# A minibinder for methenyltetrahydrofolate cyclohydrolase

The target was methenyltetrahydrofolate cyclohydrolase / 5,10-methylenetetrahydrofolate dehydrogenase (NADP+) from Bacillales, possibly a single domain of it.

Target sequence: MLFLIRATVHQQNLSNEELWTLWENEITIAKKAMESGKIISAYKVAGSKEVVLIYQADSHDELDRVFTAQLPLADYLTINEMTPIRPYLDFAEDVINRWGKKHNKNN

Starting binder sequence: SSLLEELKDRIREFGRKSGKISEKAIRIMVEFAEESLGKPNPSPTDFRNVEAFLGLYYDDFTDEEVDEIRSLLRRILQ

Here is the predicted structure of the unmutated complex.
Amino acid sequence: MLFLIRATVHQQNLSNEELWTLWENEITIAKKAMESGKIISAYKVAGSKEVVLIYQADSHDELDRVFTAQLPLADYLTINEMTPIRPYLDFAEDVINRWGKKHNKNN
Amino acid sequence: SSLLEELKDRIREFGRKSGKISEKAIRIMVEFAEESLGKPNPSPTDFRNVEAFLGLYYDDFTDEEVDEIRSLLRRILQ
Repeated sequence: MLFLIRATVHQQNLSNEELWTLWENEITIAKKAMESGKIISAYKVAGSKEVVLIYQADSHDELDRVFTAQLPLADYLTINEMTPIRPYLDFAEDVINRWGKKHNKNN
Repeated sequence: SSLLEELKDRIREFGRKSGKISEKAIRIMVEFAEESLGKPNPSPTDFRNVEAFLGLYYDDFTDEEVDEIRSLLRRILQ
């Protein structure tokens, strides 16, 4: 399942060096997650400490565990948005087929 | 060492057994474990980062398999 995630990183009581060190560790994990397909795409919002990504998760429990507890920045994140999404072309195929209620599918 | 080789073997075994993890993802898990923990003087942060990355896949493992991975990580850290 795909989720659009928008998150804000909060410095809280961290020094600048502590924040960048934690974020560097997060980046190390994120690079591997992009290579492995857990992160489809990721973007840093220019001018703020926000990140936008498309994440592949198998359950809500996974999302909660990953973003609440497992990531290096977990204690410093606010999740502003967690929106279920699907590939547009899958939706387009469903429309064409009326979710499998249409006979004689056009090619 | 031998514990790291065992961890890598367990990741391959459990990842392939799941039927839900691609061969590419399994390779990346093994590579990350080796890069992070096979270097001279790995830090506690290196172990946390490996556990965090593998943790993205814990729903694809059984609870027993997760416990074994976490046990191996703790033993390598010692």

Every structure and effect on binding here came from a prediction model and should be read as a plausible estimate, not a measurement.

## Binder helix 3 and the target surface

The first design swapped F53W in helix 3 of the binder, where the phenylalanine lay against target I29, K32 and A33. Predicted affinity fell steeply, and the starting design remained the incumbent. The model could no longer place the binder reliably, perhaps because the larger indole did not fit against this target helix.

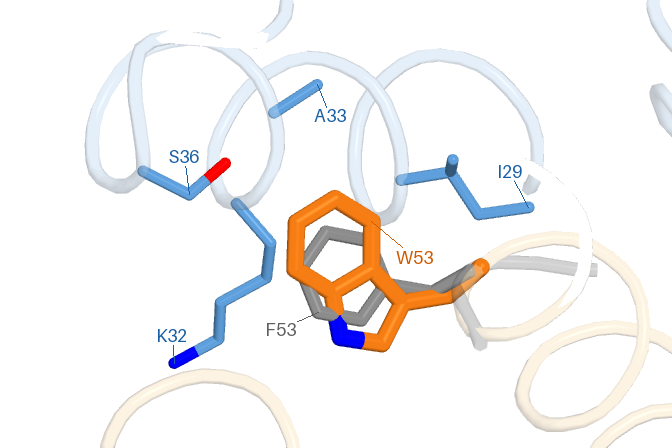
F53W beside target I29, K32, A33 and S36, with the old side chain in gray, the new one in orange and target residues in blue. These views use one predicted model apiece and draw its polar contacts as dashes; some don't hold up in repeat predictions, and the text doesn't count them.

Y57A shortened a binder tyrosine that hydrogen-bonded to target S36 and leaned on target K38. This design scored far below the incumbent and had no dependable binding mode. Alanine has neither the hydroxyl nor the ring, so it probably gave up both interactions at once.

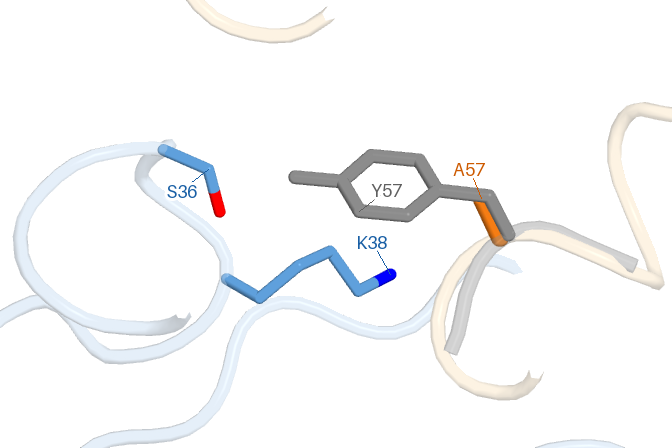
Y57A with target S36 and K38.

Binder R48, which had no consistent partner on the target, was changed next in R48M. Computed binding stayed about level, and the swap was not kept. Methionine found no partner either, which suggested that this position contributed little.

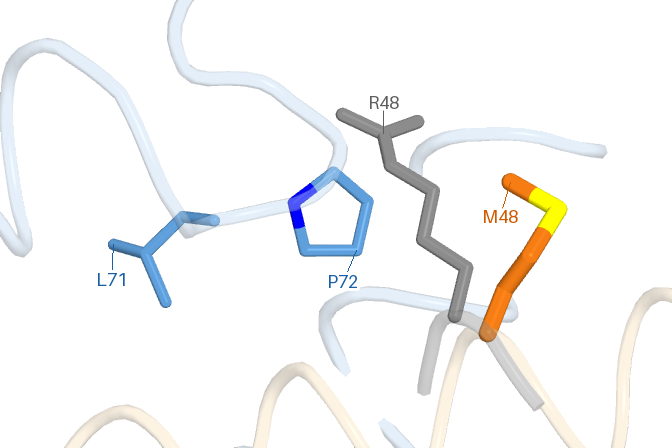
R48M near target L71 and P72.

## The site at target K38 and V66, and its surroundings

L56M replaced a helix 3 leucine that touched target K38 and V66 and made a backbone hydrogen bond to K38. The modelled interface improved, and this design became the incumbent. Methionine kept those interactions and also reached target A33 and Y55, probably because its longer, flexible chain followed the site more closely. Elsewhere, binder A52 met target Q70, binder Y58 met target R65, and binder Y57 hydrogen-bonded to the backbone of target S36, while binder F53 lost touch with target I29.

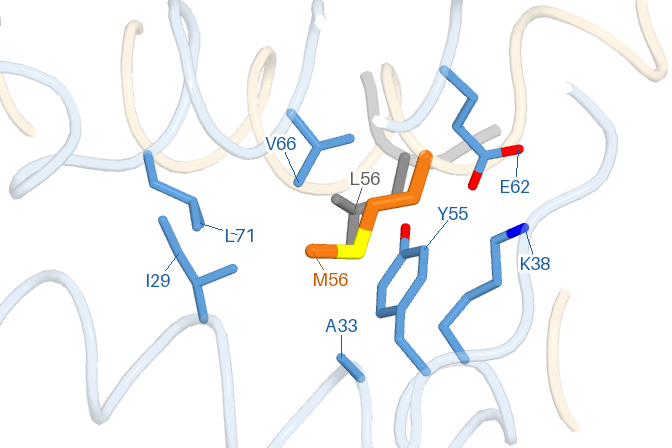
L56M among target residues including A33, K38, Y55 and V66.

On binder helix 2, E35K reversed the charge of a glutamate that formed a salt bridge with target K32. By the model, the design was less likely to bind, and it was dropped. The new lysine held no lasting contact, and binder D59 no longer rested on target D58. Trading an attractive pair for two positive charges was the likely cost.

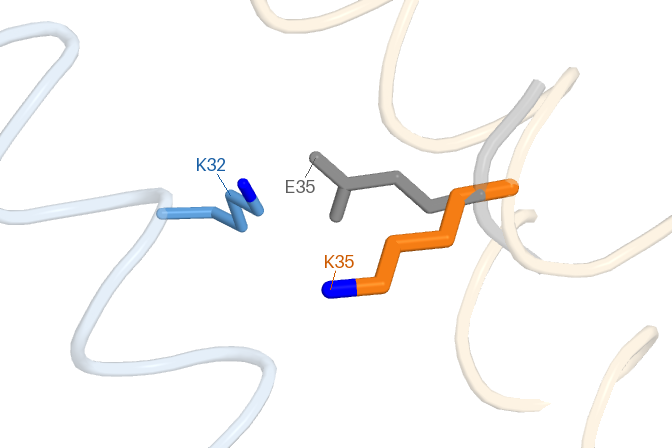
Binder swap E35K opposite target K32.

D59L altered a helix 3 aspartate that touched target D58, hydrogen-bonded to target S59 and formed a salt bridge with target R65, while lying near the like charge of target E62. Computed binding went down, so the aspartate stayed. Leucine touched only E62. Binder Y57 also lost its bond to the backbone of target S36, and binder Y58 parted from R65. The aspartate's polar bonds apparently outweighed any repulsion.

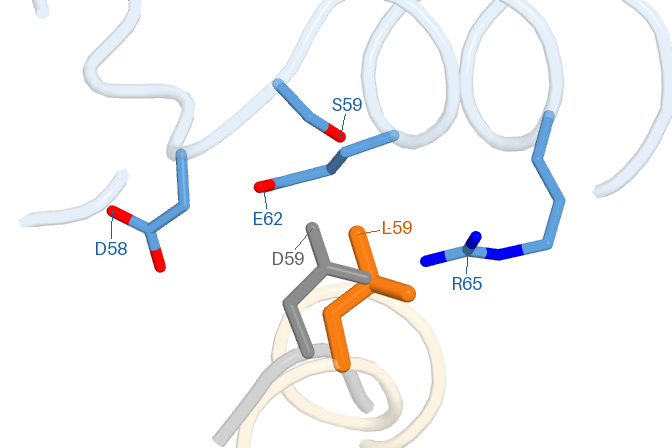
D59L with target D58, S59, E62 and R65.

The next design combined P44S and F53L. Binder P44 had no regular contact, while F53 covered target K32, A33 and S36. The pair scored below the incumbent and was set aside. Serine stayed clear of the target and leucine retained only K32, although binder R48 gained a hydrogen bond to the backbone of target L71. Reduced coverage at position 53 was a plausible cause, but neither swap was tested alone.

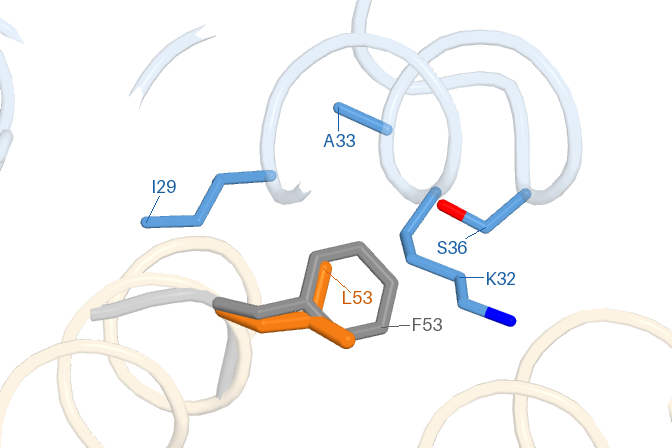
F53L beside target I29, K32, A33 and S36.

M56F put a ring in place of the methionine that contacted target A33, K38, Y55 and V66. Predicted affinity fell, and methionine was retained. Phenylalanine touched all of these plus target I29 and L71, but the backbone hydrogen bond to K38 disappeared. Binder A52 traded its packing against target Q70 for a backbone hydrogen bond, and binder Y58 and D59 lost their packing with target R65 and D58, respectively. The rigid ring may have gained its extra contacts by displacing its neighbours.

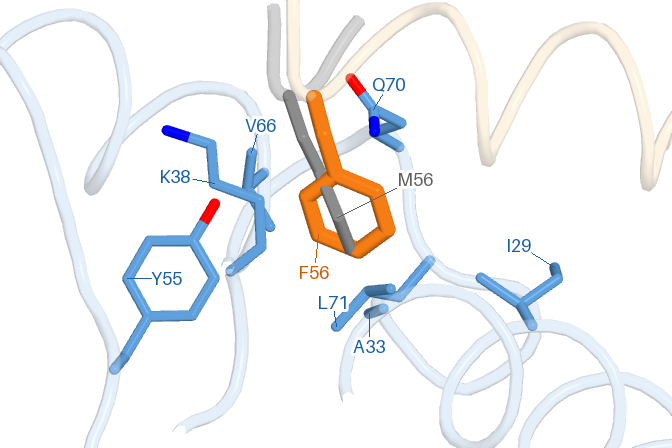
M56F among target residues including I29, A33, K38, Y55, V66 and L71.

## Helix 3 beside target R65 and Q70

G55S added a small side chain to a binder glycine whose only interaction was a backbone hydrogen bond to target R65. Computed binding went up, and the swap joined L56M in the incumbent. Serine preserved that bond and nestled against target R65 and Q70. It probably filled a small gap, and replacing a flexible glycine may also have steadied the helix.

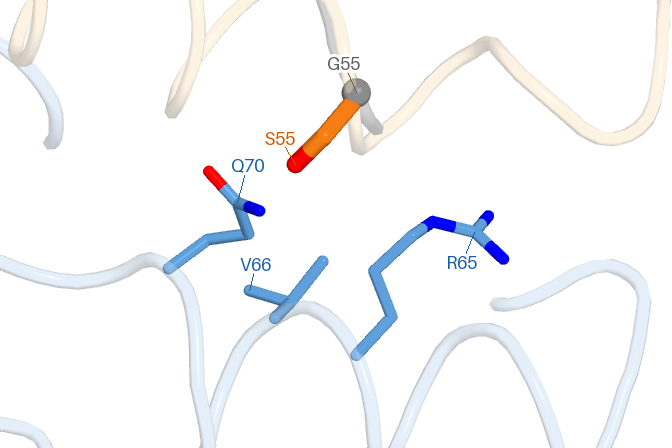
G55S with target R65, V66 and Q70.

A turn away, A52E replaced the binder alanine that rested on target Q70. The modelled interface deteriorated sharply, and alanine stayed. Glutamate touched target I29 and Q70, and binder S55 gained a hydrogen bond to Q70. However, binder N49 lost both its hydrogen bond and its packing with target N25, and binder F32 left I29. A longer, charged side chain next to a hydrophobic residue may have pushed this part of the interface apart.

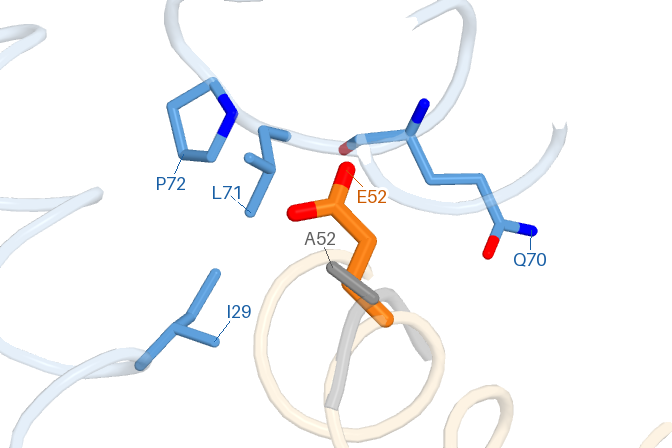
A52E with target I29, Q70, L71 and P72.

Y58F removed the hydroxyl from the binder tyrosine lying against target R65. Predicted affinity was essentially unchanged, so the incumbent stood. Phenylalanine made the same contact, suggesting that the ring was enough for it.

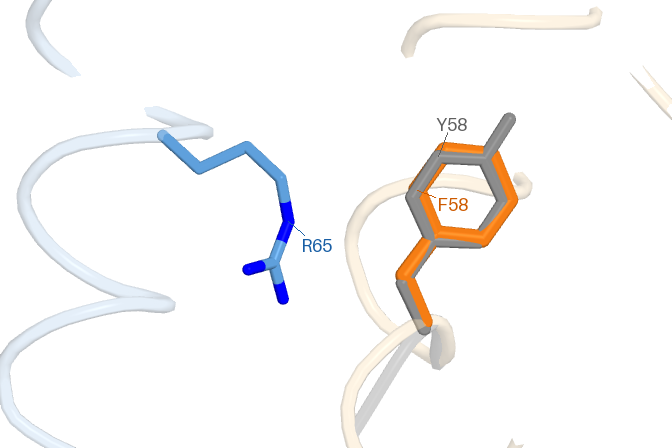
Y58F next to target R65.

## Where helices 2 and 3 meet the target

A25T and M56W came together. Binder A25, on helix 2, only grazed target S36, whereas M56 sat among target A33, K38, Y55 and V66. The model rated the design much less likely to bind, and it was discarded. No trustworthy arrangement of the complex emerged. Crowding by tryptophan would agree with the M56F result, though an effect of A25T could not be excluded.

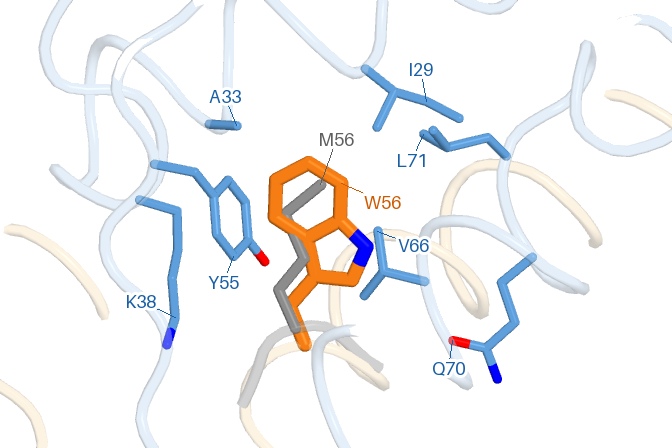
M56W among target residues including A33, K38, Y55 and V66.

Another pair, E34Q and Y57P, changed a binder glutamate with no persistent contact and the tyrosine that engaged target S36 and K38. Computed binding went down steeply, and neither swap was kept. The binder's placement became uncertain. Proline removes the ring and hydroxyl, as alanine had, and also tends to distort a helix. That made it the likelier cause, although this design did not separate the swaps.

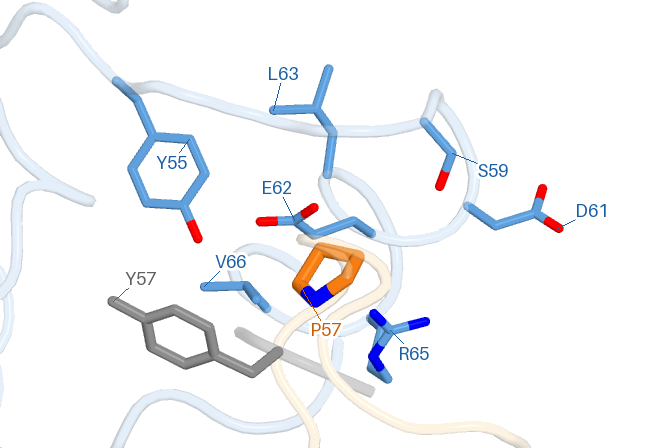
Y57P overlaid on the earlier design's pose, with target residues including Y55, S59, E62, R65 and V66.

E51K reversed the charge of a helix 3 residue that just brushed target Q70. The design scored about level with the incumbent and was not adopted. Lysine made equally faint contact, and binder S55 lost its packing against Q70. Position 51 seemed too peripheral for its charge to matter.

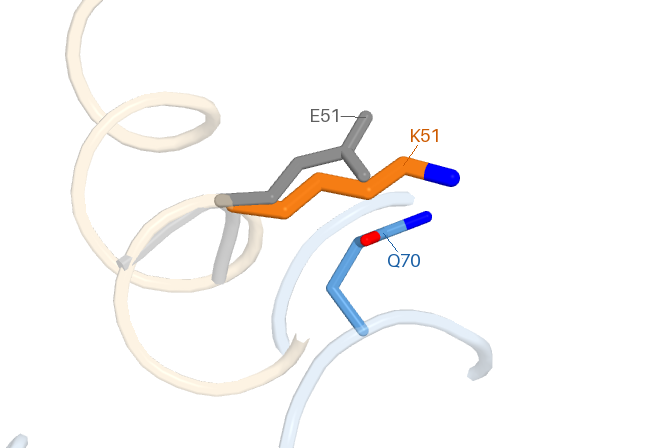
E51K near target Q70.

F53Q introduced a polar side chain where the binder's ring covered target K32, A33 and S36. Predicted affinity fell a long way, leaving the incumbent in place. Glutamine hardly reached K32, and binder N49 lost its hydrogen bond and packing with target N25. Taken with the tryptophan and leucine designs, this suggested that the site suited phenylalanine's particular size and flat, nonpolar face.

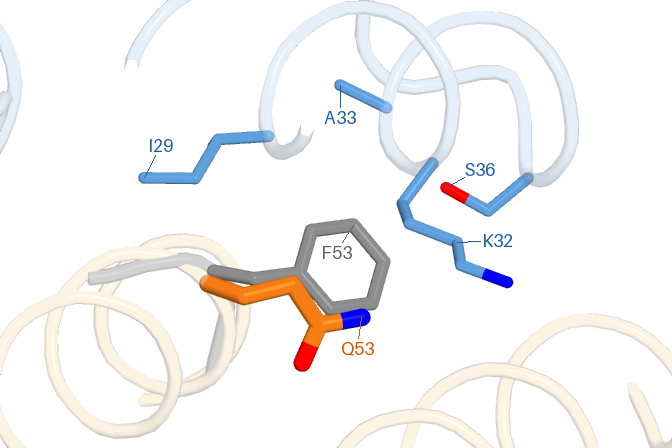
F53Q beside target I29, K32, A33 and S36.

I28N and M56Q turned two hydrophobic binder residues into amides. I28 had lain across target K32, E35 and S36, and M56 against target A33, K38, Y55 and V66. The design scored far below the incumbent and went no further. The model found no convincing way to seat it. Loss of nonpolar packing was a reasonable explanation, but each swap's share was unknown.

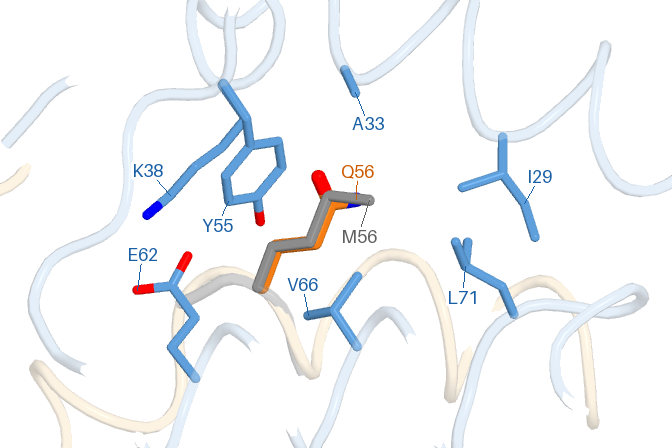
M56Q overlaid on the earlier design's pose, with target residues including A33, K38, Y55 and V66.

## The rim and centre of the interface

T45A and D60G changed residues at opposite ends of the contact face of helix 3. Binder T45 skimmed target N25, and binder D60 sat near the like charge of target D58. Predicted affinity rose, and both swaps entered the incumbent. Alanine still only skimmed N25, and glycine had no stable contact. Binder Y57 gained packing against target S36, while binder F32 lost contact with target I29. Relief of charge repulsion may have helped, but the gain could not be assigned to either swap.

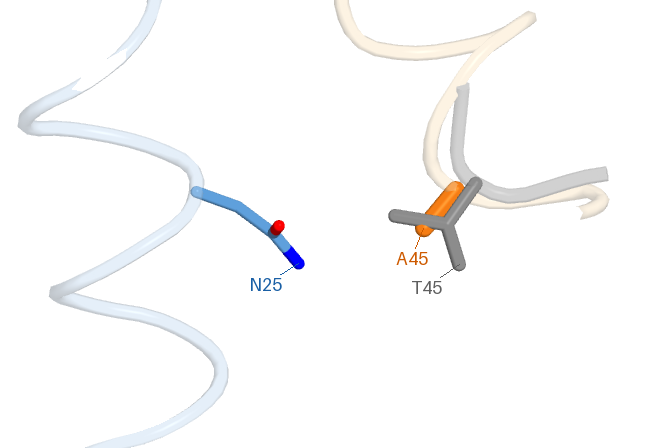
T45A near target N25.

M56R placed a positive charge where the binder methionine met target A33, K38, Y55 and V66. By the model, binding became far less likely, and methionine stayed. The complex had no well-defined geometry. Arginine was probably costly to bury in a largely nonpolar site, especially beside the positive K38.

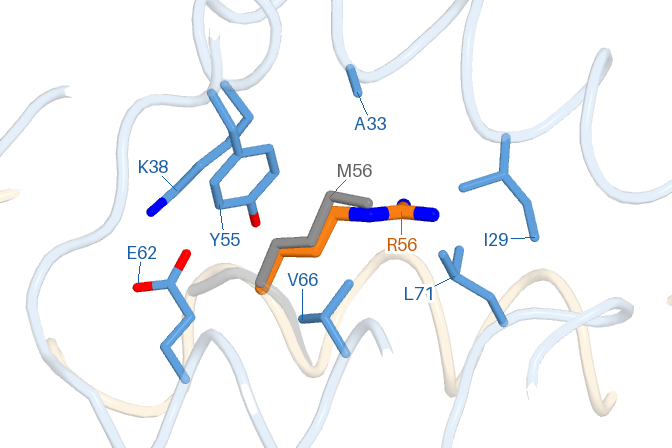
M56R overlaid on the earlier design's pose, with target residues including A33, K38, Y55, E62 and V66.

K24L replaced a helix 2 lysine that made only glancing contact with target E35. Computed binding held about steady, and the swap was not carried forward. Leucine stayed just as marginal, and binder Y57 lost its packing against target S36. The lysine had apparently drawn little benefit from the nearby opposite charge.

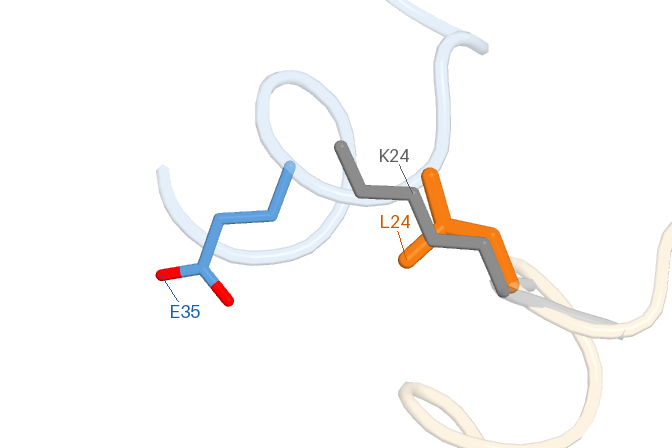
K24L near target E35.

## The whole interface

The best design carried T45A, G55S, L56M and D60G. It scored far above the starting design, and the model was confident in its interface.

Final binder sequence: SSLLEELKDRIREFGRKSGKISEKAIRIMVEFAEESLGKPNPSPADFRNVEAFLSMYYDGFTDEEVDEIRSLLRRILQ

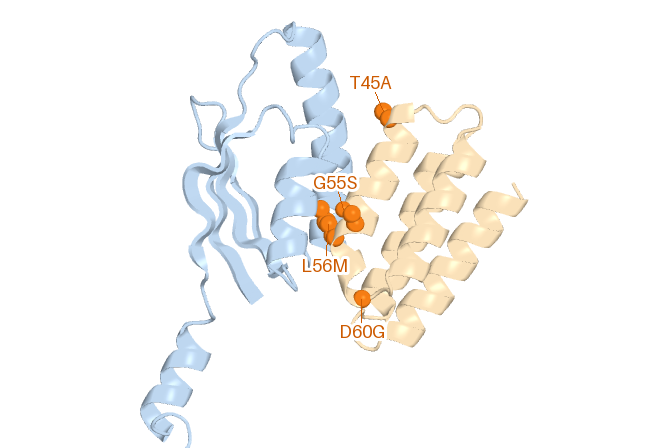
The final complex, with the target in pale blue, the binder in pale orange and side chains that differ from the start as orange spheres.

The predictions favored an interface centred on binder F53, M56 and Y57. Position 53 did best with phenylalanine lying over target I29, K32, A33 and S36. Position 56 preferred a flexible, nonpolar chain against target A33, K38, Y55 and V66, with methionine ahead of leucine and phenylalanine and far ahead of arginine. At position 57, tyrosine supplied both packing against target K38 and hydrogen bonding to target S36.

Around that centre, the model favored small residues facing target Q70, namely alanine at binder position 52 and serine at 55. It preferred acids at binder positions 35 and 59, paired with target K32 and R65, and accepted either tyrosine or phenylalanine at 58. Binder I28, F32 and N49 added contacts along the target helix containing N25 and K32, though none was varied alone. Binder positions 24, 48 and 51 tolerated the swaps tried, while A45 and G60 were favored as a pair.

The predictions argued against enlarging the central side chains into bulkier rings, making them polar or charged, removing the tyrosine at 57, breaking either salt bridge, or placing glutamate at 52. A side chain that touched more of the target did not improve computed binding when it came with the loss of established hydrogen bonds and neighbouring contacts.